Q: The target is the protein called membrane-associated initiation of head vertex, or possibly one domain of it: MKITTEQALIDKGREILESHLEDIQRTPGYLGWRIQEAVDFLPRKNKEIEVRSLFLLVKVDGDAIYKDVASHIEQIEEKAYKEFADLVVEHNIEGKVNIFILMDFEES

The starting binder is a nanobody, numbered sequentially along its chain: QVQLQESGGGLVQPGGSLRLSCAASGTISINSAMGWYRQAPGKERELVASIVGRGFIYYAESVEGRFTISRDNVKNTLYLQMNSLKPEDTAMYYCRDIITESWGQGTQVTVSS

Co-folded model of the target and the binder:
């Protein structure tokens, strides 16, 4: 996929996040996942810069041990981030598109 | 439902410092996406600082170098250390959980000589 627009970066970011789902599903206490996009505006140089972020939210049992979950998720996020960052460099992006993997501990 | 409560605002002289806190109640959200926003009278609410995931931090240009955002992941508490305060920093400051789009009720910061 040729990266020429912010939407193309979003699409590629989603692909990268989804490529790690098998590992995500091995998270201790794993209950599910979803991807959520958020948009914010960062005041810069007399204008606002639109910042779009993709969050892969990993639902985890509230009784799971935080340290074990965090260690697993952070390893995956580091890989996904590196893959995405290598692509972003080519487009002279000012931090306009970001990806993250977050833990969401559920209380039952 | 997550509820957010800001504290630490007040009246301070130019050049002074304040530390804002945002405590979450209910379900604990760890390694989350949180931000501080502010709204001055007659202006639109604006992002001041955010911290996302493993510590990716963003600042509005107007506060960079003066404000520091931080988070205690165990306590699920968000902080904003504000140094070298200026009259233009006067505003209601809001904590936000970016994922759930939950807002706190705000804490007033007034910088006046």
């Amino acid at each position: 996929m040729k990266i020429t627009t912010e939407q193309a970066l979003i699409d590629k970011g989603r692909e990268i996040l989804e490529s790690h789902l098998e590992d995500i599903q091995r998270t201790p206490g794993y209950l599910g996942w979803r991807i959520q996009e958020a948009v914010d505006f960062l005041p810069r140089k007399n204008k606002e810069i639109e910042v779009r972020s993709l969050f892969l939210l990993v639902k985890v049992d509230g009784d799971a041990i935080y340290k074990d979950v965090a260690s697993h998720i952070e390893q995956i996020e580091e890989k996904a981030y590196k893959e995405f960052a290598d692509l972003v460099v080519e487009h002279n992006i000012e931090g306009k598109v970001n990806i993250f993997i977050l833990m969401d501990f559920e209380e039952s | 439902q997550v509820q957010l409560q800001e504290s630490g605002g007040g009246l301070v002289q130019p050049g002074g410092s304040l530390r804002l806190s945002c405590a979450a109640s209910g379900t604990i959200s760890i390694n989350s996406a949180m931000g501080w926003y502010r709204q001055a009278p007659g202006k639109e609410r604006e992002l001041v600082a955010s911290i996302v995931g493993r510590g990716f931090i963003y600042y509005a240009e107007s506060v960079e170098g003066r404000f520091t955002i931080s988070r205690d992941n165990v306590k699920n508490t968000l902080y904003l250390q504000m140094n070298s305060l200026k009259p233009e920093d006067t505003a209601m400051y809001y904590c936000r959980d970016i994922i759930t789009e939950s807002w706190g009720q705000g804490t007033q910061v007034t910088v006046s000589s």

How does it sit?

A: All structures and outcomes here are model predictions, with nothing measured. The binder's A33, V52, F56 and I99 cover a hydrophobic patch on the target's strands, formed by F55, L57, F100 and L102. Its Y37 and R96 hold target D40, while its I30 and R54 reach the target's helices.

Q: The first candidate pairs N31W in CDR1 with R54Y in CDR2. N31 grazes target I101, L102 and M103, and R54 forms a salt bridge with target E78. What happens?

A: The pair is predicted to destabilize the complex. No reliable pose emerges, so either added bulk or lost charge could be responsible.

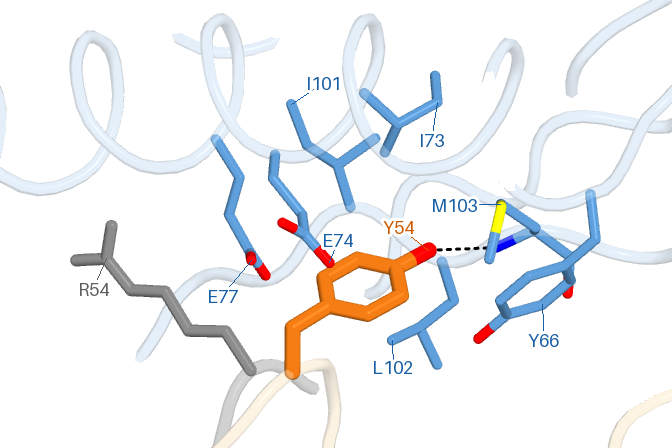
R54Y near target E74 and E77, with the old side chain gray, the new one orange and target residues blue. In every panel, a dashed line is a polar contact in that particular model; the description keeps to bonds found in a majority of the models.

Q: What about G53Y, where the CDR2 glycine brushes target L102?

A: Predicted affinity falls, and the binder's placement is uncertain. The loop may lack room for a ring or need glycine's flexibility.

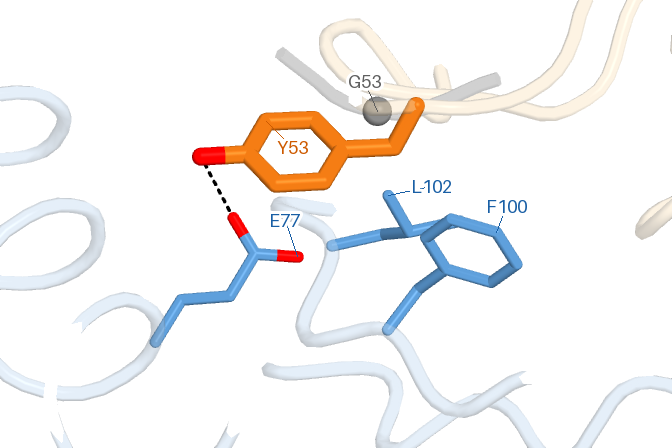
G53Y with target E77, F100 and L102.

Q: And R54N alone, replacing the arginine paired with target E78?

A: It is inferior by the score, with no dependable pose. Short, neutral asparagine may be a poor partner for this acidic helix.

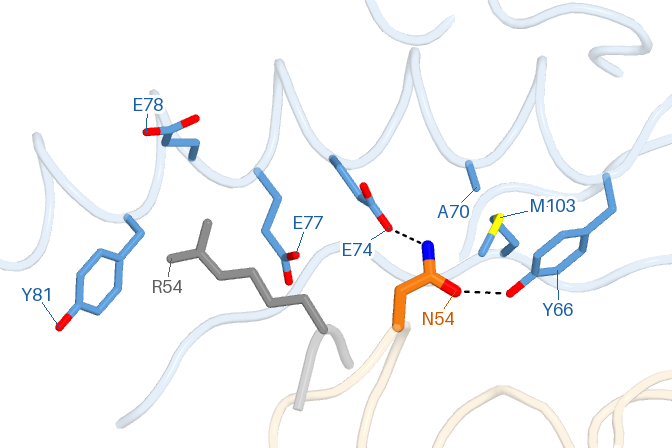
R54N with target E74, E77 and E78.

Q: Next come I30L and R54E. I30, in CDR1, rests against target Y66, and R54 pairs with target E78.

A: Predicted affinity drops, and the docking is unresolved. Glutamate could be repelled by the helix's acids, though leucine's share is unknown.

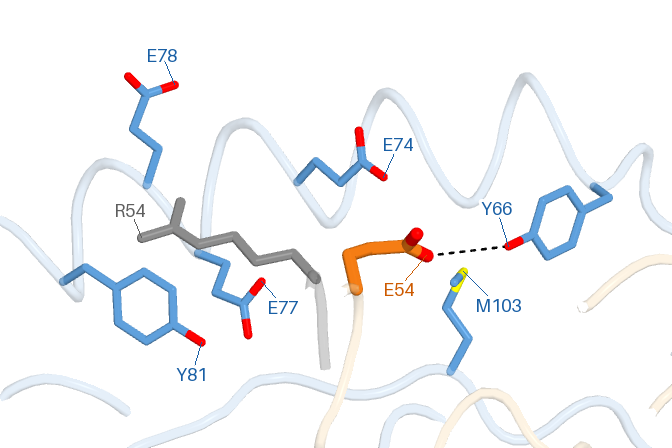
R54E with target Y66, E74, E77 and E78.

Q: How about I30K with F56L? I30 touches target Y66, and F56, in CDR2, lies against target Y81 and F100.

A: This candidate is predicted to destabilize the complex and has no trustworthy pose. Lost aromatic packing is plausible, but lysine could matter too.

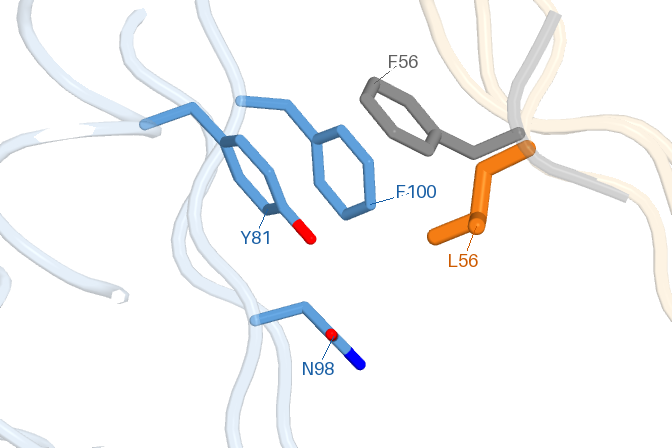
F56L with target Y81, N98 and F100.

Q: What of R54S with I99V? R54 pairs with target E78. I99, in CDR3, contacts target F55, L57 and L102, and its backbone hydrogen-bonds to target Q36.

A: Predicted affinity is about unchanged, so the starting sequence remains the working design. S54 touches target E74 and hydrogen-bonds to E77, while V99 loses only target L102. The new bonds may offset the losses, suggesting that the salt bridge is replaceable.

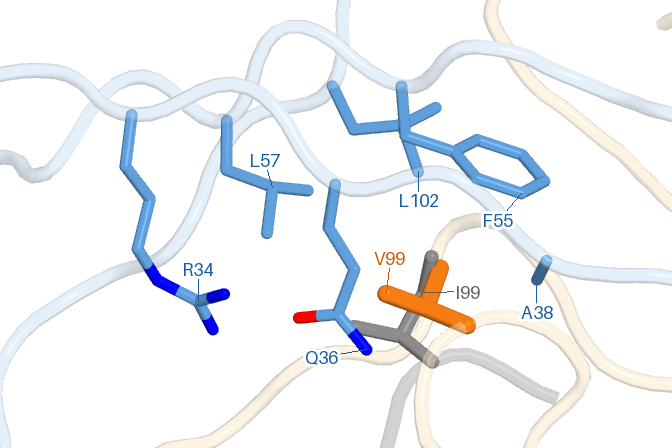
I99V with target Q36, F55, L57 and L102.

Q: Take G53L with Y59W, both in CDR2. G53 skims target L102, and Y59's backbone hydrogen-bonds to target R44.

A: The pair is inferior by the score and yields no clear pose. Trouble with bulk at 53 would fit G53Y, although tryptophan may contribute.

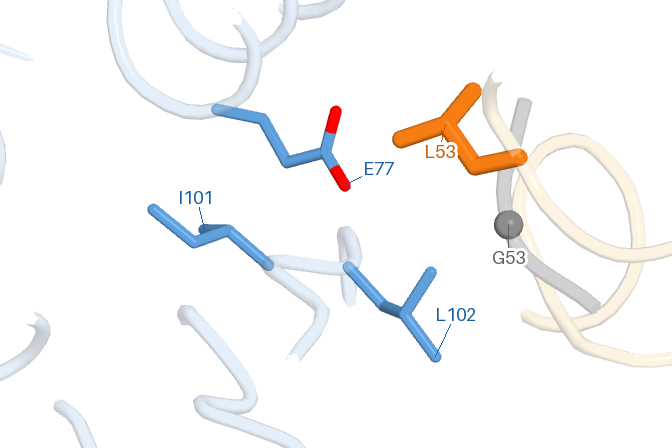
G53L with target E77, I101 and L102.

Q: And I28L, at a CDR1 residue just reaching target F105?

A: Predicted affinity falls, without a settled pose. So faint a contact does not explain the result.

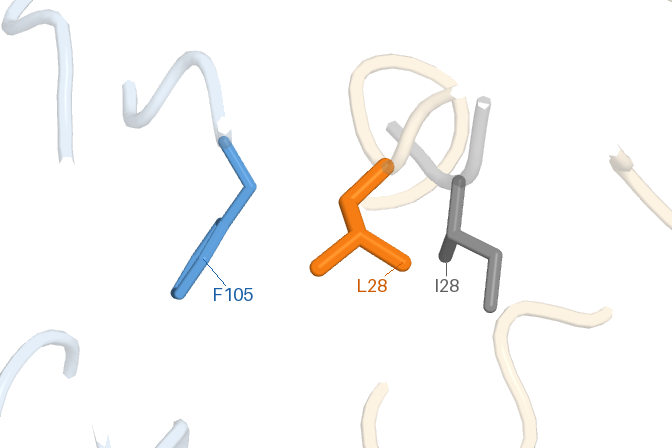
I28L with target F105.

Q: What does V52A do, given that this CDR2 valine sits on target F55 and F100?

A: It is predicted to destabilize the complex, leaving the pose in doubt. Alanine probably covers too little of those rings.

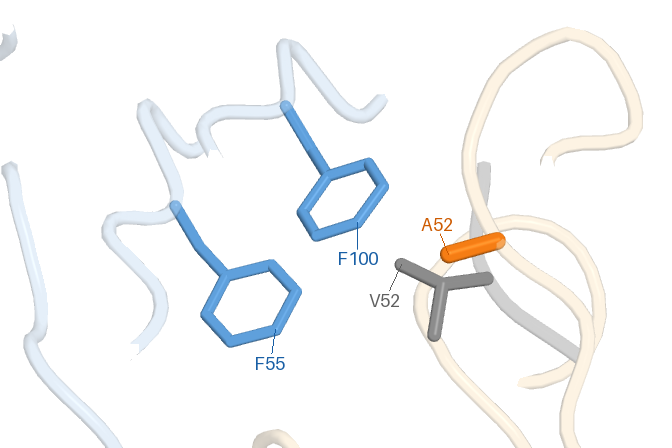
V52A with target F55 and F100.

Q: Consider I30E with V52I. I30 leans on target Y66, and V52 on target F55 and F100.

A: Predicted affinity rises, and both mutations enter the working design. E30 keeps touching target Y66 and adds a hydrogen bond to it, while I52 contacts only F100. The pose shifts: binder R96 and E101 bond to the backbone of target V39, while binder Y58, Y59 and E61 lose hydrogen bonds. The new polar contacts may help, but neither mutation can be credited separately.

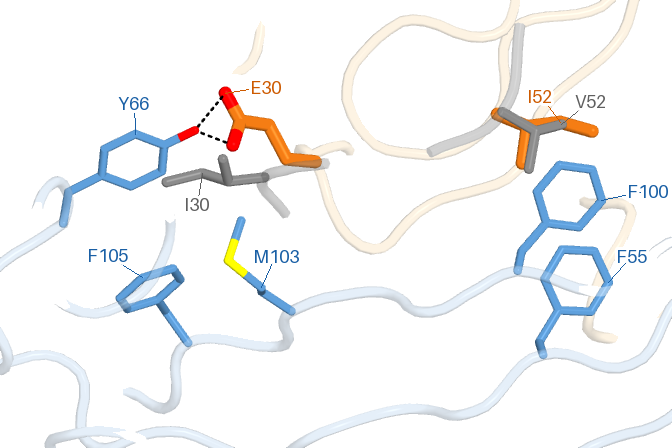
I30E and V52I with target F55, Y66 and F100.

Q: On that design, what about I98F, whose CDR3 isoleucine rests against target D40?

A: It is far inferior by the score, with no credible pose. A ring may crowd the place where binder Y37 and R96 meet D40.

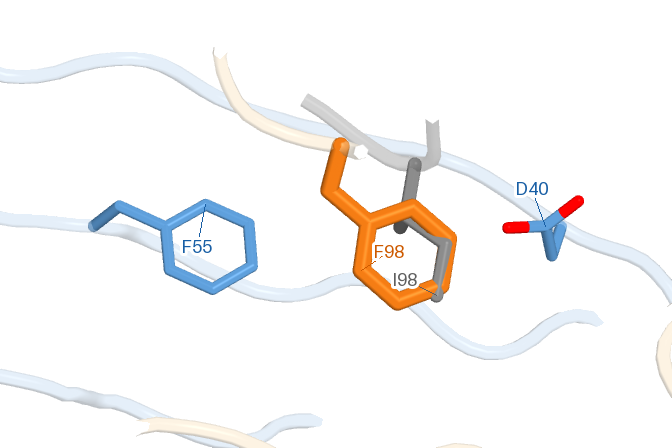
I98F with target D40 and F55.

Q: And A33G with F56S? A33, in CDR1, touches target F55, and F56 meets target Y81 and F100.

A: Predicted affinity falls steeply, and no firm placement emerges. Both remove hydrophobic surface facing target rings, so either could be costly.

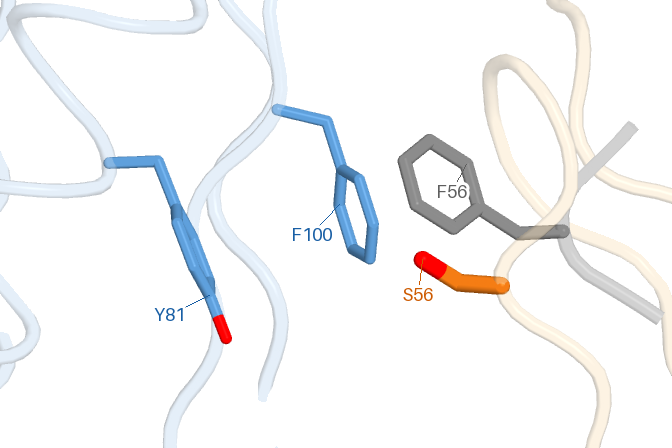
F56S with target Y81 and F100.

Q: How does S32T fare with I98F? S32, in CDR1, grazes target L102, and I98 contacts target D40.

A: They are predicted to destabilize the complex greatly, again without a reliable pose. I98F alone does likewise, so this says little about threonine.

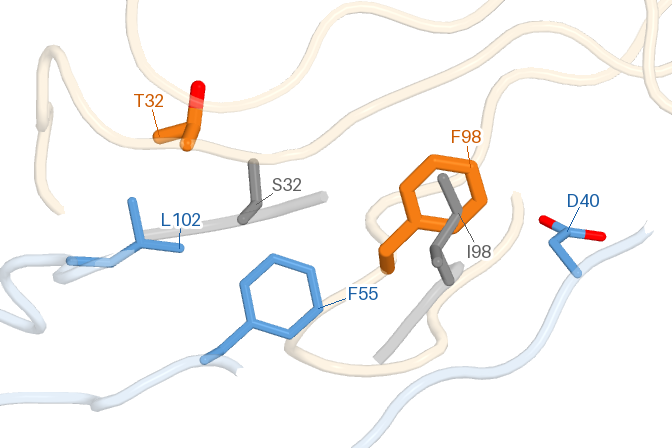
I98F and S32T with target D40, F55 and L102.

Q: What about S29D, at a CDR1 serine with no lasting target contact?

A: Predicted affinity rises sharply, and D29 joins the working design. It has no lasting contact either, but the pose moves. Binder E46, L47 and I52 gain packing on target P43, D40 and F55 respectively, while binder F56 leaves target Y81 and R96 loses its bond to target V39. The effect seems indirect, perhaps through loop shape or charge.

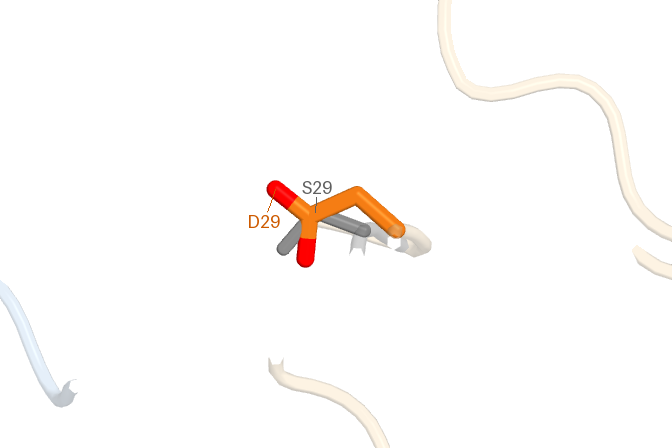
S29D, with the old binder laid onto the new pose and no target residue close enough to draw.

Q: Now Y58I with Y59R, in CDR2. Y58 currently lies on target L42, V51 and K96 and hydrogen-bonds to target N98 and the G95 backbone. Y59 brushes target L42.

A: This candidate is superior by the score, and both mutations are kept. I58 only skims target L42, V51, S53 and N98, and R59 skims L42. Binder L47 gains a backbone hydrogen bond with target F41, and I99 gains packing on target L102, though N31 loses its bond to target M103. Closer seating elsewhere may outweigh the losses, but the mutations' roles cannot be separated.

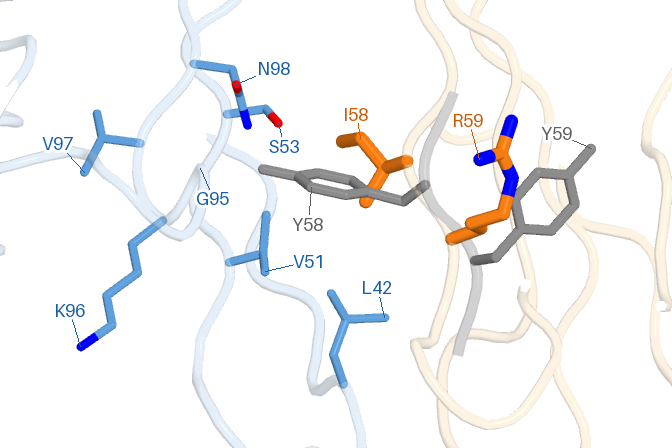
Y58I and Y59R with target L42, V51, S53 and N98.

Q: And N31F with F56D? N31 now touches target M103, and F56 rests on target N98 and F100.

A: Predicted affinity drops heavily, so neither is kept. F31 reaches target Y66, A70, I73 and M103, while D56 retains only F100. Placing a charge against that ring may cost more than the added packing returns, though F31 could itself be unfavorable.

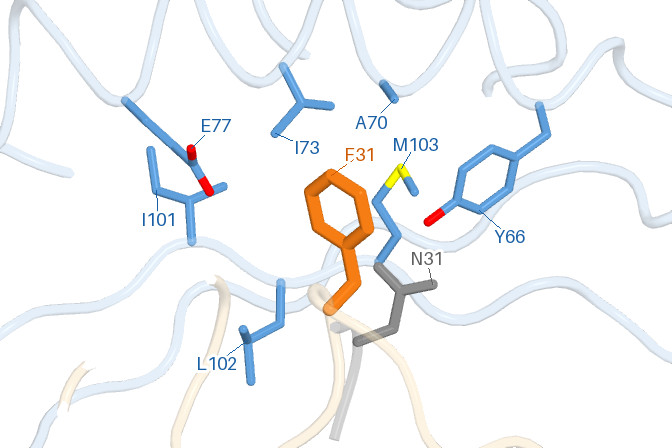
N31F with target Y66, A70, I73 and M103.

Q: Which design is best overall?

A: The one carrying S29D, I30E, V52I, Y58I and Y59R, which is far superior to the start by the score and has a confidently predicted interface: QVQLQESGGGLVQPGGSLRLSCAASGTIDENSAMGWYRQAPGKERELVASIIGRGFIIRAESVEGRFTISRDNVKNTLYLQMNSLKPEDTAMYYCRDIITESWGQGTQVTVSS

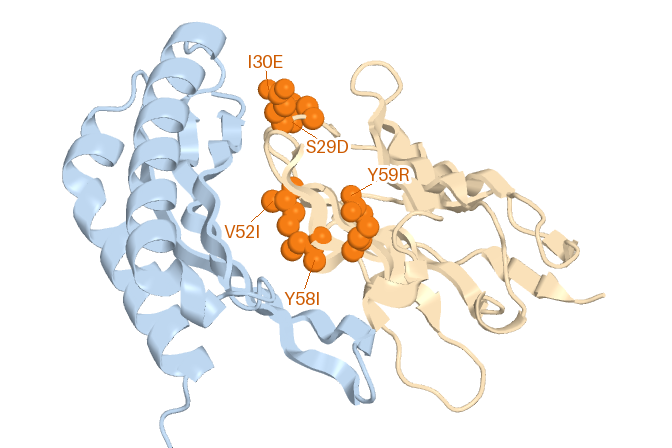
The whole final complex, with the target pale blue, the binder pale orange and side chains differing from the start as orange spheres.

Q: What does this target want from a binder?

A: The predictions favor hydrophobic cover for target F55, L57, F100 and L102, supplied by binder A33, I52, F56, I98 and I99. Target D40 takes a hydrogen bond from binder Y37 and a salt bridge from R96, while the backbones of binder L47 and I99 bond to target F41 and Q36. Binder R54 ends up paired with target E74 and E77, though serine is tolerated alongside I99V.

Within the binder, they also favor aspartate at 29 and, as pairs, E30 with I52 and I58 with R59. They disfavor alanine at 52, bulk at 53, asparagine at 54, leucine at 28 and phenylalanine at 98. Replacing F56, putting rings at 31 and placing tyrosine or glutamate at 54 also look unfavorable, but that evidence comes only from paired mutations.